# Mutating a minibinder against a Stenotrophomonas TIGR02466 family protein

The starting design was a 78-residue minibinder that met its target, a TIGR02466 family protein from Stenotrophomonas, mainly through its fourth strand and its C-terminal end. All structures and binding changes described here came from computation, and none was checked by experiment.

Target: MKGVVELFPTALFVSEHFALEESERAVLLDRAWNPNRLGNRSSEDTYALEHSGLHRMKAFLEVQTAHFAHEVLGLPRSLDVVITQSWLNHNPPGSSHHPHFHPNSIISGVFFIQGSDCPLTVHRENLLFGSISLPGGKRTVYNATRRRISNREGHAVLFPSSLRHEVESNASGSDRYSLSFNTFVKGTIGSKERLTELVL

Starting design: MKEKVKYKGEEYELEARLVELNREEKKAVIQVDVYKGGDLVLRAHIFLSAPKDITEKQIERLLRKAMKKALEIKDFFD

Along strand 4, binder L40 formed a backbone hydrogen bond with target V141, binder D39 and R43 made salt bridges to target K138 and E6, and binder F47 rested on target H67 and V72. On strand 3, binder K27 paired with target E71. At the end of the helix, binder F76, F77 and D78 lay along the target stretch from R147 to R152.

Each mutant was built on and compared with the reference, meaning the best design up to that point.

## F47Y + F76M

Binder F47 lay against the target's helical residues H67 and V72. F76, at the end of the binder helix, touched target V14, I149, R152 and H155 and shared a backbone hydrogen bond with S150.

The double mutant was predicted to bind better and became the reference. Y47 kept the same partners. M76 gave up I149 and H155, stayed on V14 and R152, and added hydrogen bonding to S150 through its backbone. A flexible methionine may settle here more easily than a rigid ring, though either mutation could account for the gain.

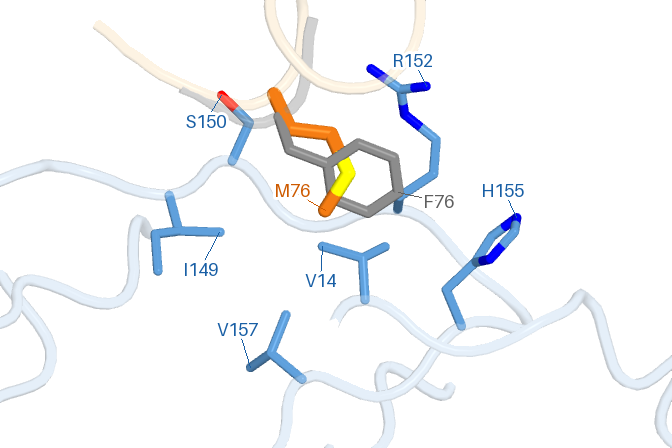
F76M near target V14, I149, S150 and R152, with the old side chain in gray, the new one in orange and target residues in blue. Here and below, any dashes link polar atoms that lie close in one sampled model; the text goes by what most predictions agree on, which may be fewer bonds.

## L42F + R61D

On strand 4, binder L42 only grazed target V141 and R147, while R61 on the helix had no lasting target contact.

The calculation registered essentially no change, so the reference stayed. F42 was as peripheral as leucine, and D61 also lacked a partner. Binder V41 lost its backbone hydrogen bond to target R147, and binder D78 its packing on R148, apparently at little cost.

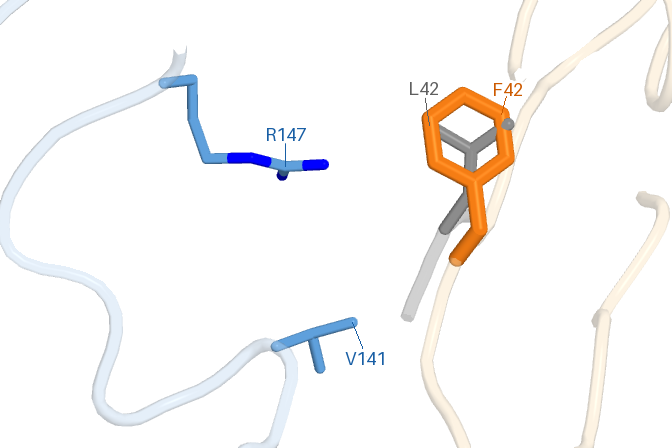
L42F beside target V141 and R147.

## F77W

Binder F77, in the C-terminal tail, sat against R147 and I149 on a target strand.

Tryptophan was predicted to destabilize the complex severely and was dropped. It kept both partners and reached target L12, but the salt bridge from binder D78 to target R147 disappeared, as did the backbone bond between binder L40 and target V141. The larger ring may have fitted only by displacing its surroundings.

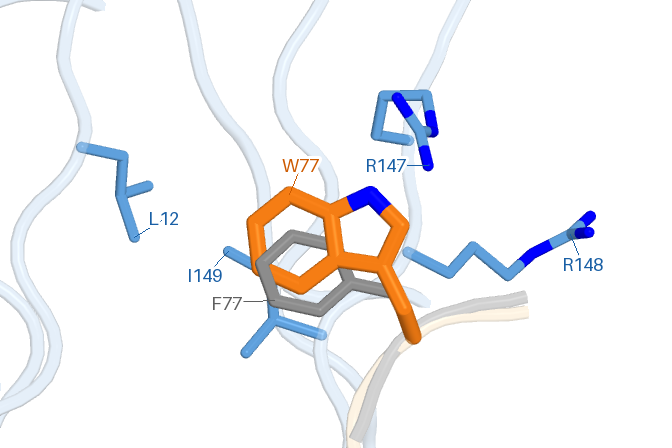
F77W among target L12, R147, R148 and I149.

## D39N

Binder D39, on strand 4, leaned on the target loop residue K138 and formed a salt bridge with it.

Predicted binding was about the same, and aspartate was retained. N39 still lay against K138, with a hydrogen bond replacing the salt bridge. A neutral polar group of similar shape seems to be enough here.

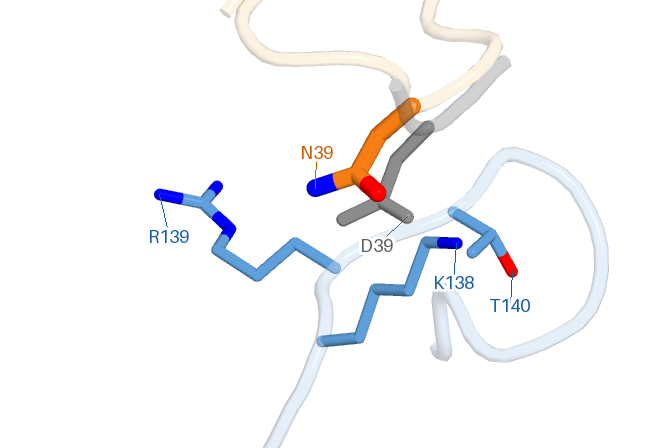
D39N next to target K138, R139 and T140.

## Y47I

The ring of binder Y47 covered target H67 and V72.

This mutant was computed to be unfavorable and was set aside. I47 touched H67 but no longer V72, and binder K27 lost its salt bridge to target E71. A short, branched side chain probably cannot span this helical surface as phenylalanine and tyrosine did.

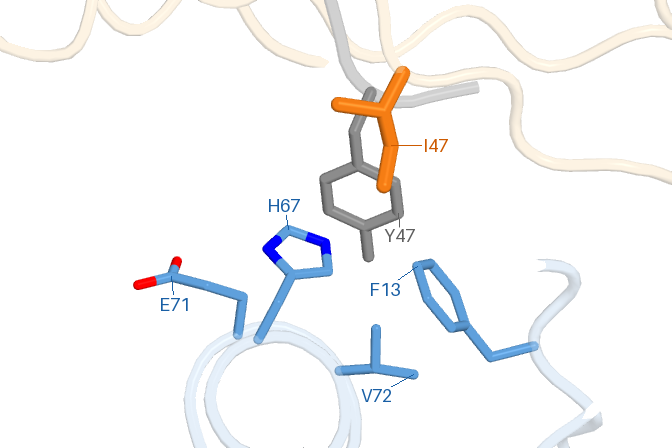
Y47I facing target H67, E71 and V72.

## Y47W

The same binder tyrosine, resting on target H67 and V72, was next exchanged for a larger ring.

The calculation neither favored nor disfavored the change, and Y47 stayed. W47 held both contacts and extended to target E71. The site appears to have room for different aromatics, with no evident reward for extra size.

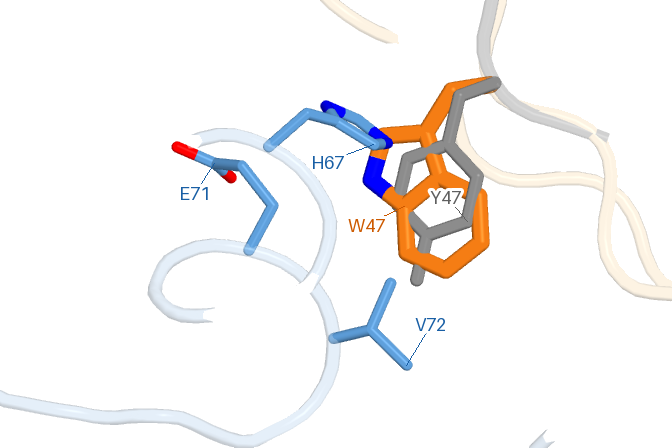
W in place of Y47 (Y47W), alongside target H67, E71 and V72.

## E20R + L63K

Neither binder E20, on strand 2, nor L63, on the helix, made a persistent contact with the target.

Together the mutations were predicted to stabilize the complex, and both entered the reference. R20 just brushed target E71, K63 had no steady partner, and binder D78 stopped packing on target R148. Replacing a negative charge with a positive one near E71 could have improved the electrostatics, but the contact was marginal and E20R was never tested alone.

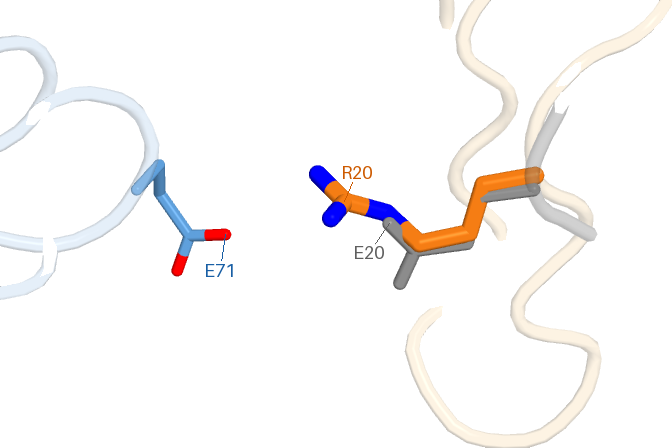
E20R near target E71.

## Y7L

Binder Y7 belonged to strand 1 and had no regular partner on the target.

The calculation favored leucine, making this mutant the new reference. L7 did not engage the target either, but binder D39 now packed on target T140 and binder D78 returned to R148. The effect was presumably indirect, perhaps through the binder's own packing, and the contacts do not establish a cause.

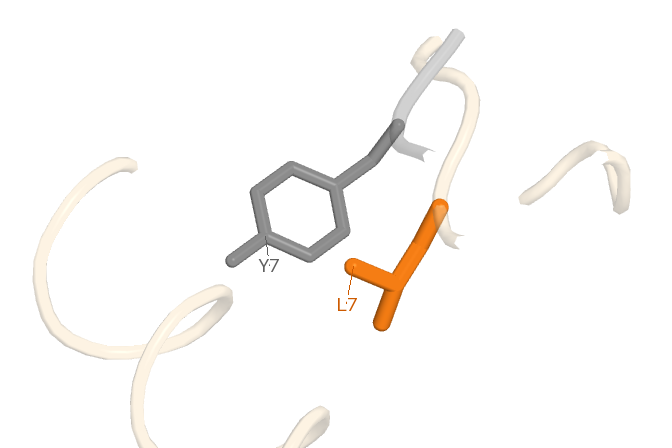
Y7L, with no target residue close enough to be drawn.

## V41A

Binder V41, on strand 4, hydrogen-bonded to target R147 through its backbone.

Shortening it left predicted binding roughly where it was, so valine remained. A41 made the same bond, as one might expect of a main-chain interaction. Binder D39 left target T140, and the backbone bond from binder L40 to target V141 was lost, suggesting that neither was indispensable.

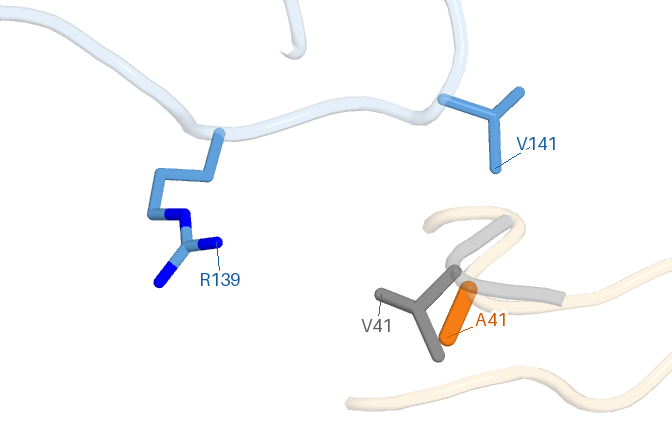
V41A near target R139 and V141.

## K27R + L42R

Binder K27 formed a salt bridge with target E71 while lying near the like-charged target R77. Binder L42 skimmed target V141 and R147.

The pair was predicted to bind much worse and was not kept. R27 preserved the salt bridge, but R42 brought a positive charge close to target R147. The contacts of binder D39 with T140 and binder L40 with V141 also vanished. Repulsion at position 42 is a plausible cause, although K27R may have contributed.

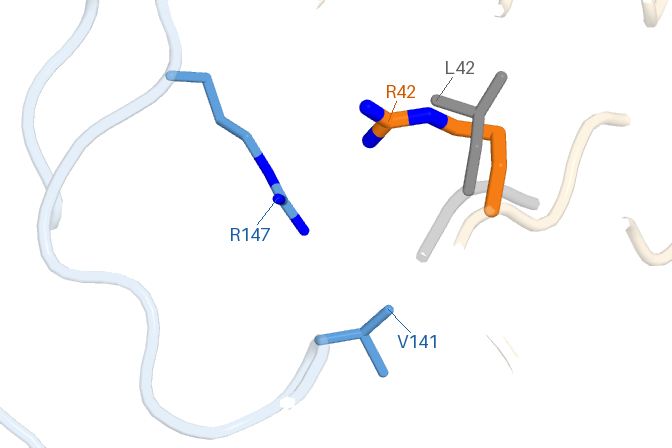
L42R beside target V141 and R147.

## L42Q + M76Q

Binder L42 was at the fringe of target V141 and R147. Binder M76 nestled against target V14 and R152 and hydrogen-bonded to S150 through its backbone.

The calculation disfavored this combination, leaving the reference unchanged. Q42 remained peripheral. Q76 lost V14, lay on I149, S150 and R152, and added a hydrogen bond to the S150 backbone. Target R152 gained a salt bridge from binder E72 but lost its bond to the backbone of binder D75. Elsewhere, binder F77 picked up target L12 and V14, and binder V41 let go of R147. The new polar contacts may not have repaid the cost of placing an amide in a partly hydrophobic site, though L42Q could share the blame.

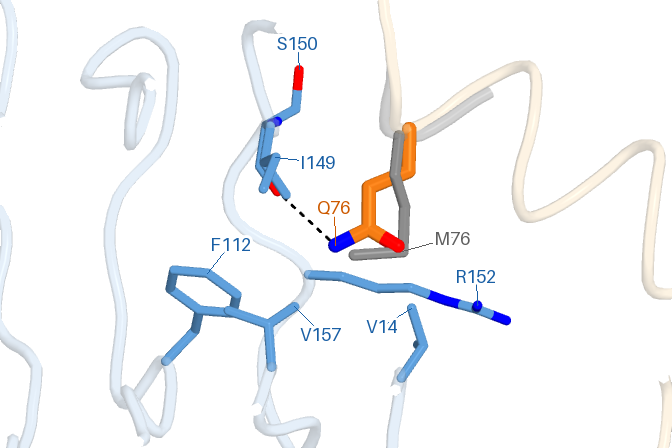
M76Q among target V14, F112, I149, S150 and R152.

## M76Q + F77M

These binder neighbors covered adjoining patches of the target, M76 on V14 and R152 and F77 on R147 and I149.

Changing both was computed to be unfavorable, and neither mutation was carried forward. Q76 again traded V14 for closer contact with I149 and S150, while M77 held only I149. Binder E72 paired with target R152, and binder D75 lost its salt bridge and backbone bond to that residue. The recurrence of M76Q casts suspicion on glutamine, but losing the ring against R147 may also have mattered.

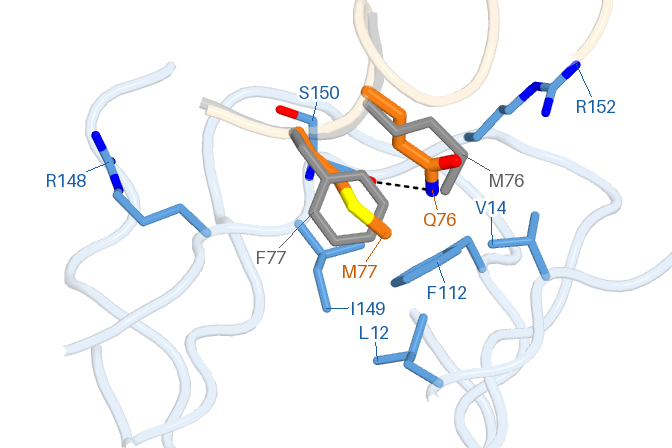
M76Q and F77M near target L12, V14, I149, S150 and R152.

## K27Y + L42F

Binder K27 supplied the positive partner for target E71, and binder L42 made only glancing contact with target V141 and R147.

This mutant was predicted to bind worse, so the reference stood. Y27 lay against E71 and hydrogen-bonded to it, without the charge pairing, while F42 grazed only V141. Binder D39 lost T140 and binder V41 lost R147. Since L42F had been tolerated in an earlier pair, the missing salt bridge is the likelier explanation, though it was not isolated.

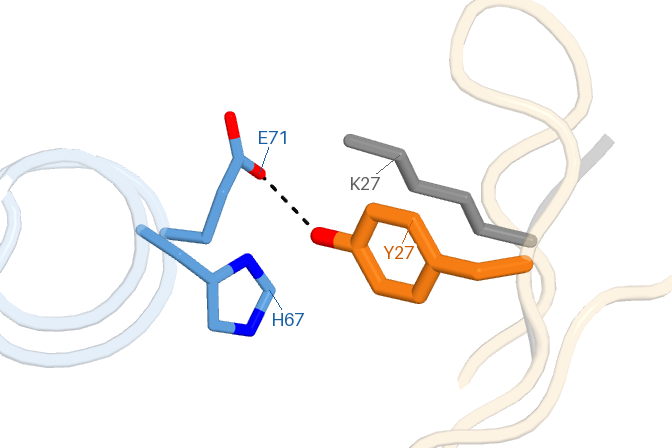
K27Y facing target H67 and E71.

## L42I + M76Y

Binder L42 lightly touched target V141 and R147, whereas binder M76 was seated on V14 and R152, with backbone bonding to S150.

The calculation strongly disfavored the pair, and it was discarded. I42 behaved much like leucine. Y76 kept V14 and R152 but only part of the bonding to S150, and binder F77 came away from target R147. A rigid ring tipped with a hydroxyl may crowd this site and shift its neighbor, although an effect of the branched I42 cannot be excluded.

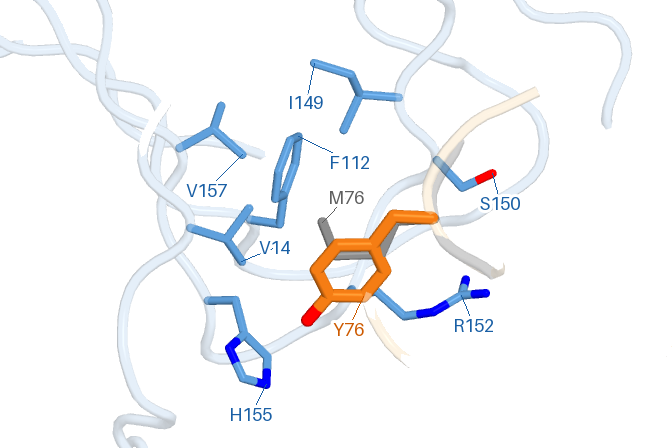
M76Y surrounded by target V14, F112, I149, S150, R152 and H155.

## Y47F + F77W

Binder Y47 rested on target H67 and V72, and binder F77 on target R147 and I149.

A large destabilization of the complex was predicted, and both original residues stayed. F47 kept the same partners, and W77 again extended to target L12. F77W alone had been similarly damaging, making it the probable cause. This time the D78 salt bridge and L40 backbone bond of the binder survived, so their earlier loss cannot fully explain tryptophan's poor showing.

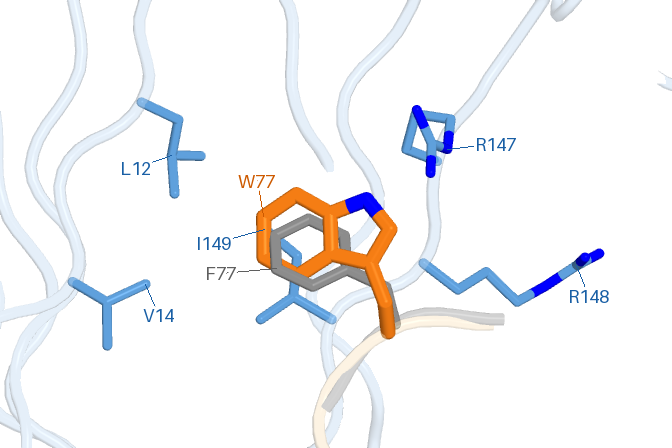
F77W near target L12, V14, R147, R148 and I149.

## S49P + K65E

Binder S49, on strand 4, and K65, on the helix, both lacked stable contacts with the target.

The computed outcome was effectively neutral, and the reference was kept. Neither P49 nor E65 found a partner, which probably explains why a proline and a charge reversal mattered so little.

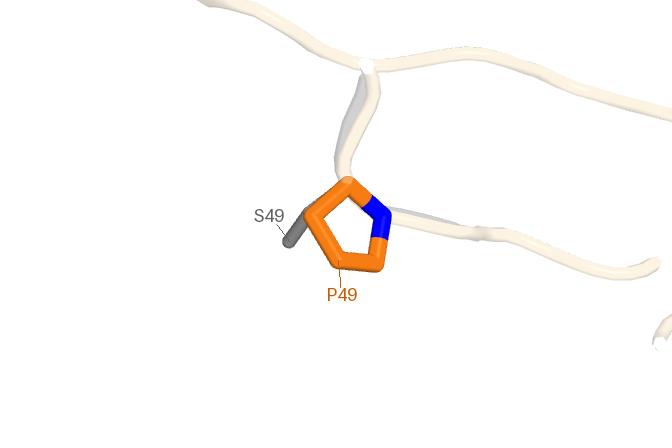
S49P, with no target residue within drawing distance.

## The final design

The best design overall was the reference established by Y7L, carrying Y7L + E20R + F47Y + L63K + F76M. It was predicted to bind far better than the start, and its interface was modelled with confidence.

Final design: MKEKVKLKGEEYELEARLVRLNREEKKAVIQVDVYKGGDLVLRAHIYLSAPKDITEKQIERLKRKAMKKALEIKDMFD

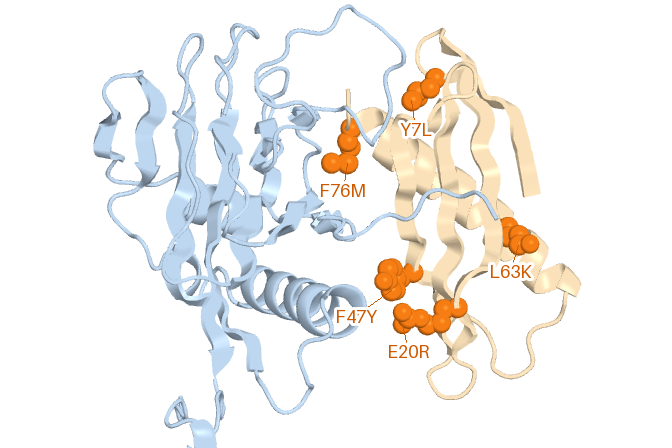
The whole final complex, with the target in pale blue, the binder in pale orange and the side chains that differ from the start as orange spheres.

## What the predictions favor against this target

At the binder's C-terminal end, the predictions favor methionine at 76, against target V14 and R152, and phenylalanine at 77, against R147 and I149. Tryptophan at 77 is the clearest thing to avoid. Glutamine or tyrosine at 76 and methionine at 77 also fared poorly, though only in pairs. Flanking binder D75 and D78 paired with target R152 and R147 but were never varied.

On the target's helical patch, the predictions favor an aromatic at binder 47 spanning H67 and V72, rather than isoleucine. Lysine at binder 27 suited target E71, and arginine at 20 may help there too.

The rest of strand 4 looked more forgiving. Binder 39 accepted aspartate or asparagine opposite target K138, and 41 accepted valine or alanine. Binder L40 and R43, facing target V141 and E6, went untested. Nothing tried at 42 improved on leucine, and a positive charge there, beside target R147, is best avoided. Finally, the predictions favor leucine at binder 7, so positions outside the interface deserve attention too.